The target was a SPOUT methyltransferase from Filifactor alocis, possibly a single domain of the full protein.

Target sequence: MNITIVEPKQKRNSFYQKAIEEYEKRLTRYVKLKKVHQLDKKWQNKEGCIVLKIETGTDTVSSEELAEKIAEYTVSGNSHLVFCLEEVAQKEAQEMVPLSFCSLPISKEMKSVLLREQLYRAYRILNHEPYHK

The starting design was a helical minibinder of 71 residues: GLTLAEKYDRIFILAAEFLEKKGVSTDIIFDFANSGPKKARELLAYMRKIDPDYDDSEFEELIEEVEEEEQ

The site combined helices and loops of the target. Hydrophobic side chains, including Phe15, Leu104, Pro105, Met110 and Leu114, lay alongside the charged Arg26, Glu109, Glu117 and Arg121, and the binder faced them mainly with its first two helices. All structures and binding changes described here were computational predictions, not experimental observations. Each candidate was made from, and compared with, the best design so far, called the incumbent.

The first candidate carried Gly36→Leu, in a binder loop where the glycine only grazed the target's Leu104. Predicted binding was reduced, and the complex could not be placed with confidence. Glycine permits backbone angles that leucine resists, which may have mattered in this loop.

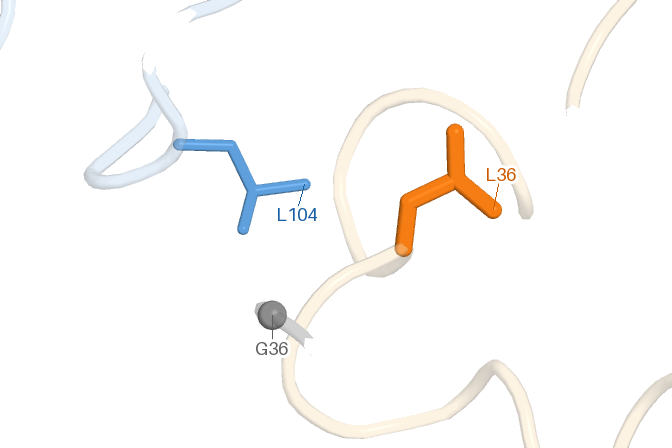
Gly36→Leu near target Leu104, with the variant overlaid on the earlier pose; close-ups show old side chains in gray, new ones in orange and target residues in blue. Throughout, dashed lines are the polar contacts of just the one model drawn; a bond that most other predictions lack is treated as absent in the text.

Asp31→Glu lengthened an acid on the second helix that formed a salt bridge with the target's Arg121 but lay near the like charge of its Glu117. Predicted binding was essentially unchanged, and the incumbent stayed. The glutamate kept the bridge, packed against Arg121 and no longer sat close to Glu117, so either acid appeared to serve.

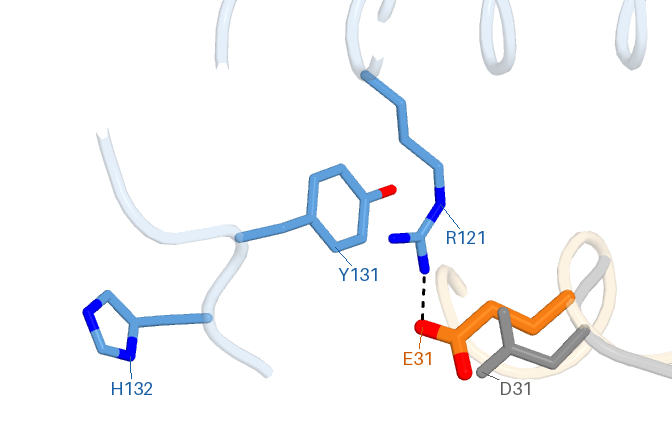
Asp31→Glu with target Arg121, Tyr131 and His132.

The same exchange was made one turn earlier, Asp27→Glu, where the aspartate hydrogen-bonded to the target's Tyr23 and paired with its Arg26. The calculation had no clear preference, and the aspartate was retained. Glutamate kept the salt bridge but lost the hydrogen bond, while the binder's Pro37 gained contact with target Leu104. The charge seemed to matter more than its exact reach.

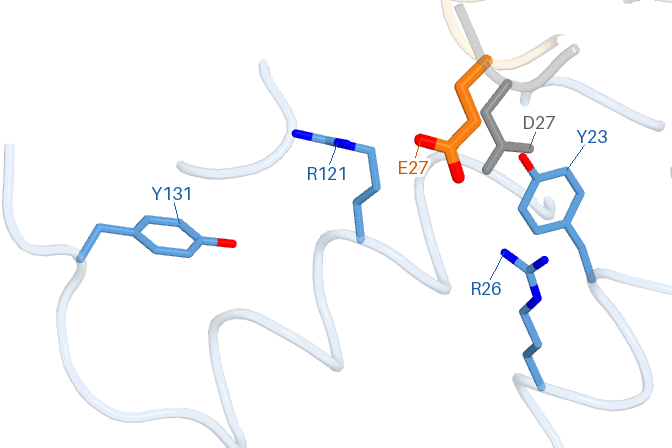
Asp27→Glu with target Tyr23, Arg26, Arg121 and Tyr131.

Phe30→Met/Ser35→Ile altered the second helix twice. Phe30 was nestled among the target's Phe15, Tyr23, Met110, Val113 and Glu117, whereas Ser35 just brushed its Leu104. The modelled interaction stayed about as strong, and neither mutation was kept. The binder, however, took a different pose, with Met30 against Leu114 and Gln118 and Ile35 making no lasting contact. The tie therefore did not show that methionine could do the ring's job in the original pose.

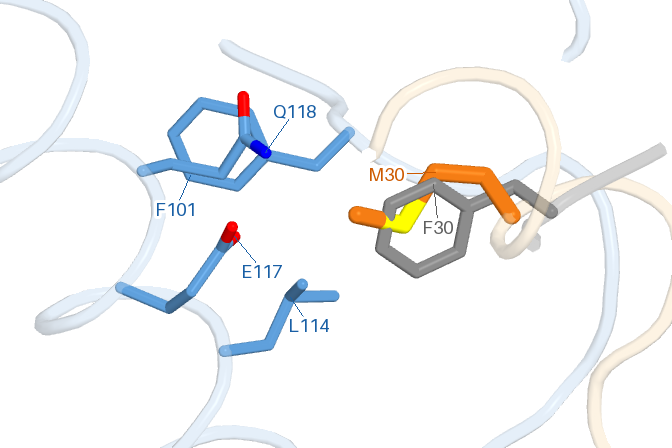
Phe30→Met with target Phe101, Leu114, Glu117 and Gln118, the old binder overlaid on the new pose.

On the first helix came Asp9→His/Ile13→Ser. Asp9 lay against the target's Tyr16 and hydrogen-bonded to both it and Ser107, despite the nearby negative charge of Glu109; Ile13 lightly touched target Asn13 and Tyr16. The pair was strongly disfavored by the calculation, and no reliable pose emerged. Losing the carboxylate's hydrogen bonds was a plausible cause, though the smaller, polar serine could also have contributed.

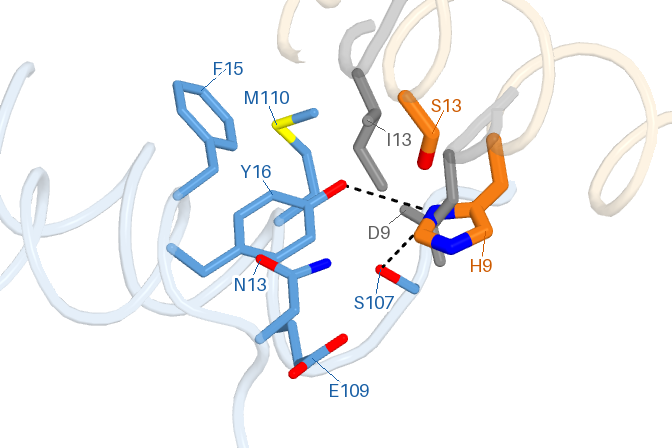
Asp9→His/Ile13→Ser with target Asn13, Phe15, Tyr16, Ser107, Glu109 and Met110.

Leu4→Ile/Asp9→Val/Asp31→Ser reshaped the binder's contact with target Pro105 and replaced the acids facing Tyr16, Ser107 and Arg121. The modelled interaction became much weaker, with no trustworthy placement. Valine's side chain cannot hydrogen-bond and serine cannot form a salt bridge, but the loss could not be apportioned among the mutations.

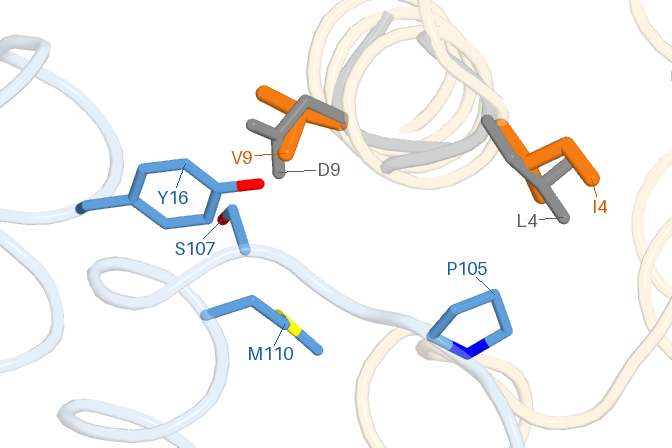
Asp9→Val and Leu4→Ile with target Tyr16, Pro105, Ser107 and Met110, the variant overlaid on the earlier pose.

Ala5→Asn changed a first-helix residue that skimmed the target loop at Pro105, Ile106 and Ser107. Predicted binding was reduced, and the pose became uncertain. Asparagine is larger, more polar and less inclined to form a helix than alanine, and it may have fitted poorly so close to the loop.

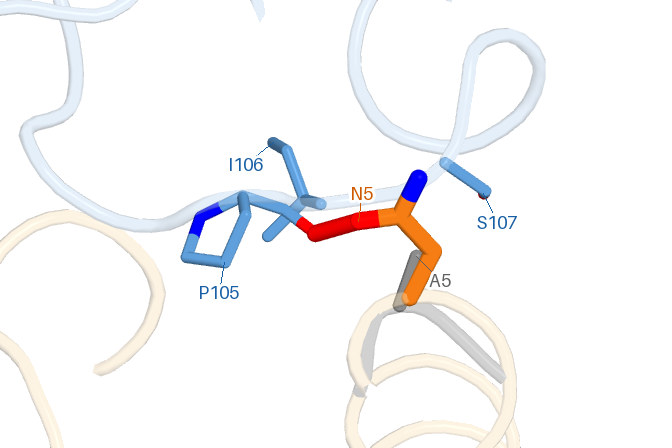
Ala5→Asn with target Pro105, Ile106 and Ser107.

Ile29→Tyr put an aromatic ring on the second helix, where isoleucine made glancing contact with the target's Phe15. The calculation disfavored it and settled on no dependable pose. Although aromatic rings often pair well, this one was perhaps too bulky for the space.

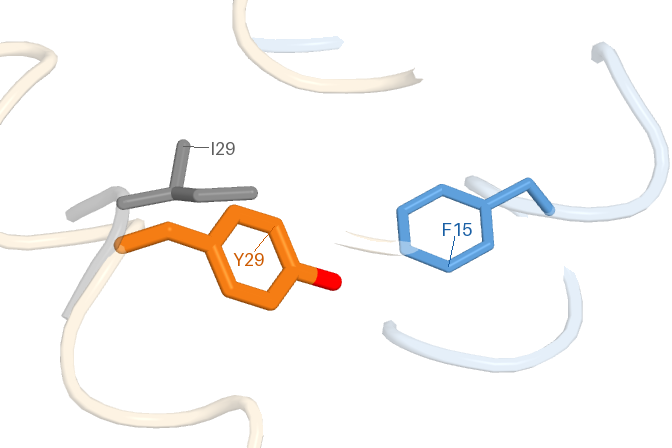
Ile29→Tyr beside target Phe15.

The next candidate was Ala5→Asp/Tyr8→Val/Asp27→Trp. Ala5 bordered the target's Pro105 loop, Tyr8 rested on its Leu104, and Asp27 engaged its Tyr23 and Arg26. Predicted binding was greatly reduced, and the binder's position was unresolved. A new charge by the loop, a smaller hydrophobic surface and a lost salt bridge were all possible causes.

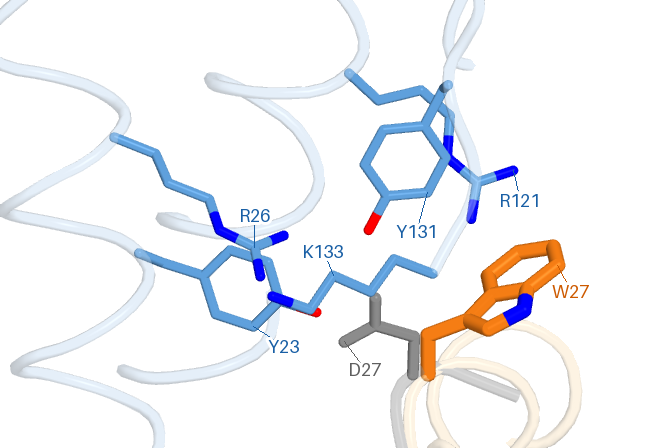
Asp27→Trp with target Tyr23, Arg26, Arg121, Tyr131 and Lys133.

Asn34→Arg replaced a second-helix residue that packed against the target's Cys102. The modelled interaction got stronger, and this candidate became the incumbent. The arginine lay along target Leu114 and formed a salt bridge with Glu117, while the binder's Phe12 gained contact with Ile106. A long aliphatic stem ending in a positive charge apparently suited this mixed surface well enough to outweigh the like charge of the target's nearby Arg121.

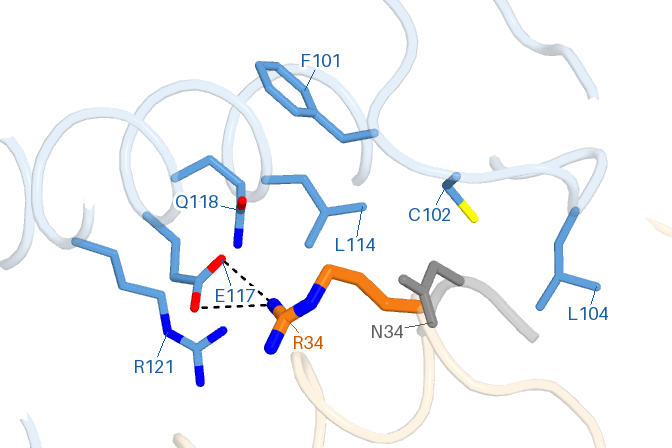
Asn34→Arg with target Phe101, Cys102, Leu104, Leu114, Glu117, Gln118 and Arg121.

With Arg34 in place, Asp27→Leu exchanged the partner of target Tyr23 and Arg26 for a hydrocarbon of similar shape. The mutation was heavily disfavored by the calculation, which gave no credible pose. Since glutamate had been tolerated here, the likeliest explanation was the loss of negative charge opposite Arg26.

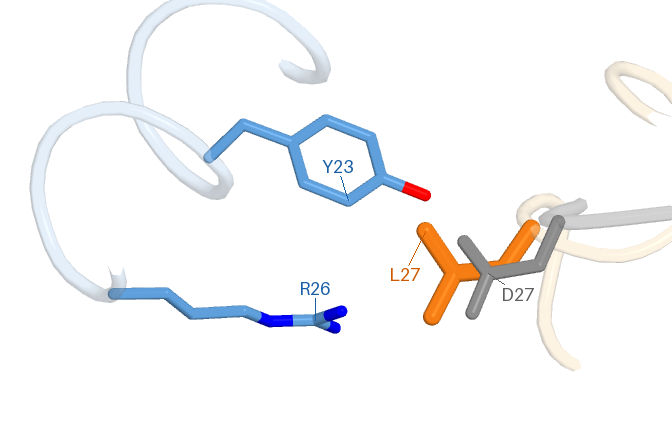
Asp27→Leu with target Tyr23 and Arg26, the variant overlaid on the earlier pose.

Asp9→Ile/Glu20→Tyr replaced two first-helix acids, one hydrogen-bonded to the target's Tyr16 and Ser107, the other at the fringe of its Phe15 and Lys18. Predicted binding was sharply reduced, and the docking was again uncertain. Every candidate lacking Asp9 had now fared badly, which suggested that its hydrogen bonds mattered, although it was never mutated alone.

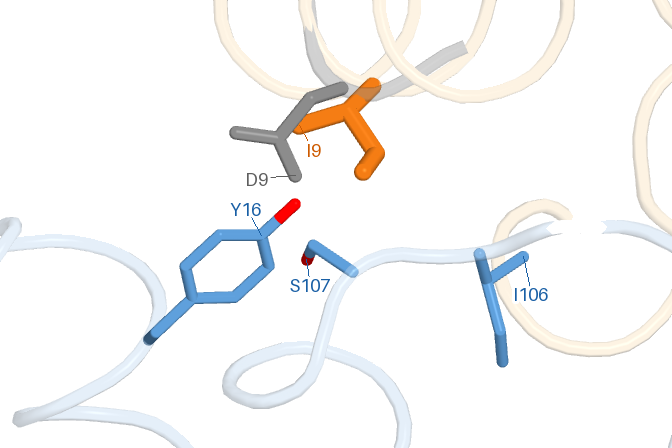
Asp9→Ile with target Tyr16, Ile106 and Ser107, the variant overlaid on the earlier pose.

Leu4→Ala/Ala16→Gly trimmed first-helix residues that packed on the target's Pro105 and Phe15, respectively. Predicted binding was improved, and both mutations were carried forward. Ala4 still reached Pro105, Gly16 hardly met Phe15, and the binder's Ile13 now packed against target Tyr16. Less bulk may have let the helix settle more snugly, but neither mutation could be credited separately.

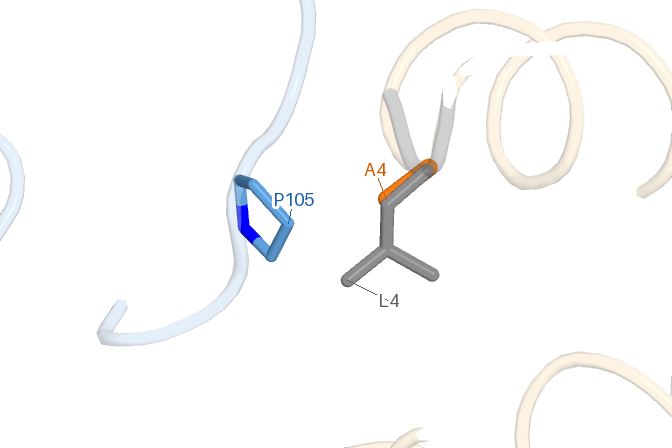
Leu4→Ala beside target Pro105.

Gly16→Gln/Asp31→Asn placed a long side chain where glycine had scarcely reached target Phe15, and neutralized the acid lying between target Arg121 and Glu117. The modelled interaction got far weaker. Gln16 packed on Phe15, and Asn31 held Arg121 by a hydrogen bond instead of a salt bridge. The binder's Ile13 shifted from target Asn13 to Phe15, Ala4 left Pro105, and Asp9 moved away from Glu109. The glutamine may have displaced the first helix, the lost charge may have been costly, or both.

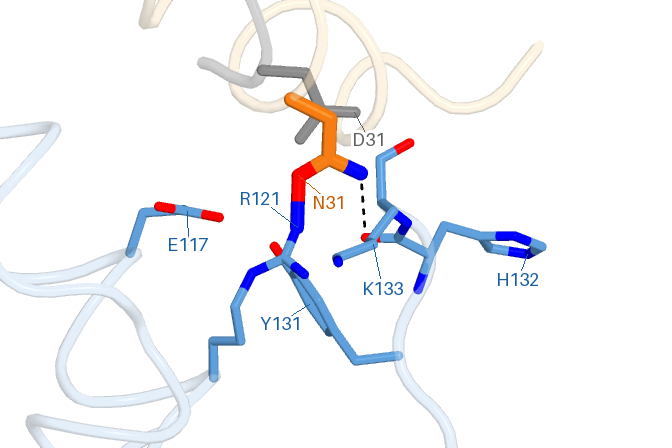
Asp31→Asn with target Glu117, Arg121, Tyr131, His132 and Lys133.

Phe12→Leu shrank a first-helix side chain that sat against the target's Tyr16, Ile106 and Met110. The calculation disfavored the change. Leucine retained only Met110, and the binder's Ala4 lost touch with Pro105. The broad ring was probably needed to span this hydrophobic patch.

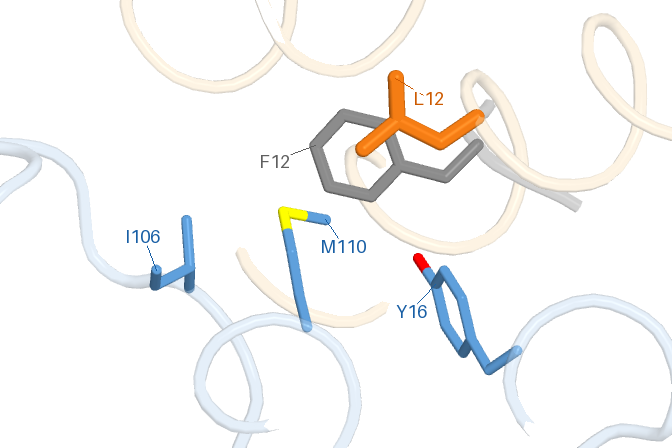
Phe12→Leu with target Tyr16, Ile106 and Met110.

Ile29→Val removed a methylene group from a residue that by now packed on the target's Phe15. Predicted binding was about the same, so the incumbent stood. Valine preserved the contact, which, together with the tyrosine result, suggested that a modest aliphatic side chain was sufficient here.

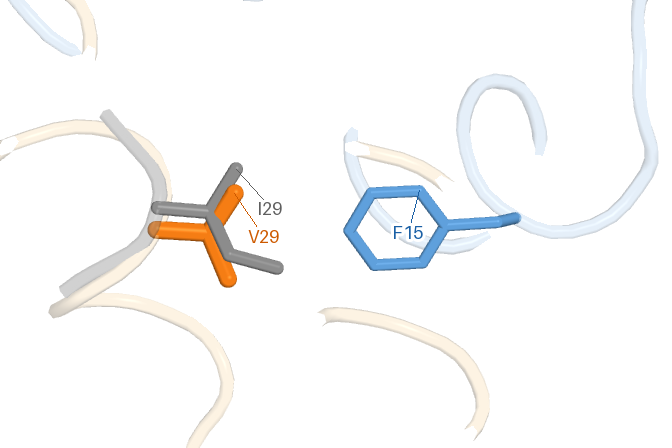
Ile29→Val beside target Phe15.

Ile29→Val/Asp31→Glu/Pro37→Leu revisited the binder's contacts with Phe15 and Arg121 and changed a third-helix proline that lay at the edge of target Leu104. This combination was favored by the calculation and became the incumbent. Val29 kept Phe15, Glu31 kept the salt bridge while avoiding Glu117, and Leu37 packed on Leu104. The binder's Phe30 gained Leu114, though Ala4 lost Pro105. Because the first two mutations had each been neutral in earlier candidates, the leucine's hydrophobic contact was a tempting explanation, but it was not tested alone.

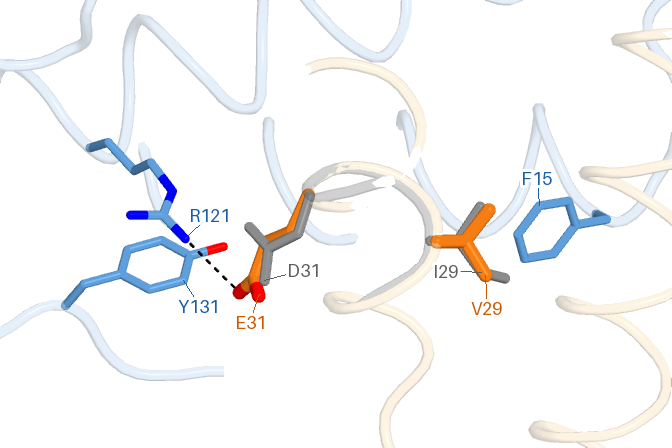
Asp31→Glu and Ile29→Val with target Phe15, Arg121 and Tyr131.

Glu42→Asp shortened a third-helix acid that had no persistent contact with the target. The modelled interaction got stronger, and the mutation was adopted. Asp42 made no steady contact either. Elsewhere, Ala4 regained target Pro105 and Arg34 packed against Glu117, while the binder's Glu20 stopped packing on Phe15. These scattered shifts did not explain the gain.

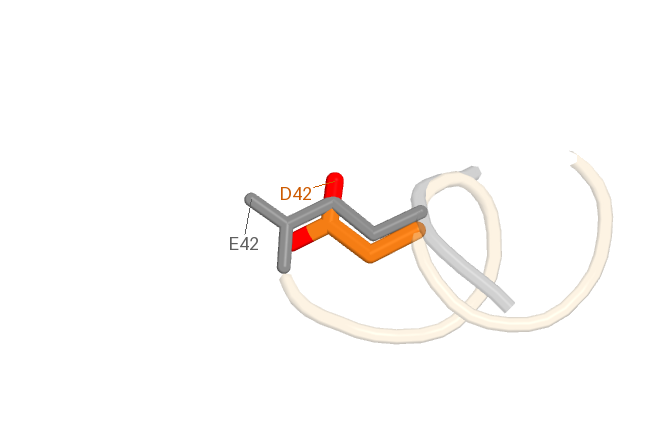
Glu42→Asp, with no target residue close enough to be drawn.

That candidate was the best overall, with a confidently modelled interface and predicted binding far better than at the start. It carried Leu4→Ala/Ala16→Gly/Ile29→Val/Asp31→Glu/Asn34→Arg/Pro37→Leu/Glu42→Asp.

Final sequence: GLTAAEKYDRIFILAGEFLEKKGVSTDIVFEFARSGLKKARDLLAYMRKIDPDYDDSEFEELIEEVEEEEQ

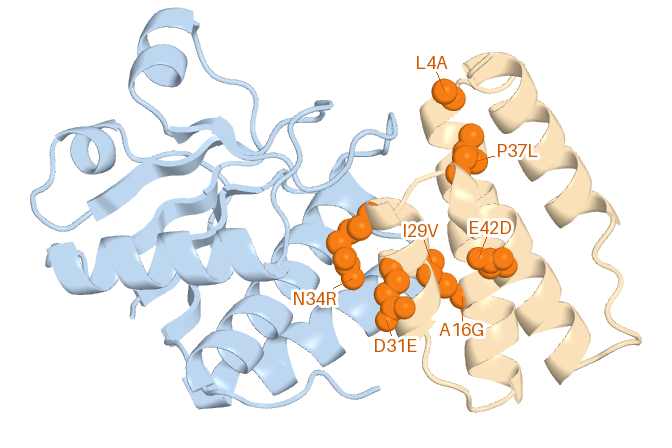
The whole final complex, with the target in pale blue, the binder in pale orange and the side chains that differ from the start as orange spheres.

The predictions favored a binder with aromatic packing flanked by well-placed charges. Phe12 covered the target's Tyr16, Ile106 and Met110, where leucine fell short. Phe30 sat among its Phe15, Ala19, Tyr23, Met110, Val113, Leu114 and Glu117, and Tyr8 lay on Leu104 and Pro105, though neither ring was tested alone. Position 27 called for an acid opposite Arg26, and position 34 benefited from an arginine reaching across Leu114 to Glu117. Asp9, hydrogen-bonded to Tyr16 and Ser107, and an acid at position 31 near Arg121 also seemed worth keeping. That evidence came from combined mutations, however, and Glu31 was not among the main contacts in the final model.

Around these positions, the calculation leaned toward compact residues: alanine at 5, valine or isoleucine at 29, and, as a pair, alanine at 4 with glycine at 16. The changes it argued against were removing the interface acids, shrinking Phe12, and putting larger side chains at positions 5, 29 or 36, where the starting residue had only a slight contact with the target.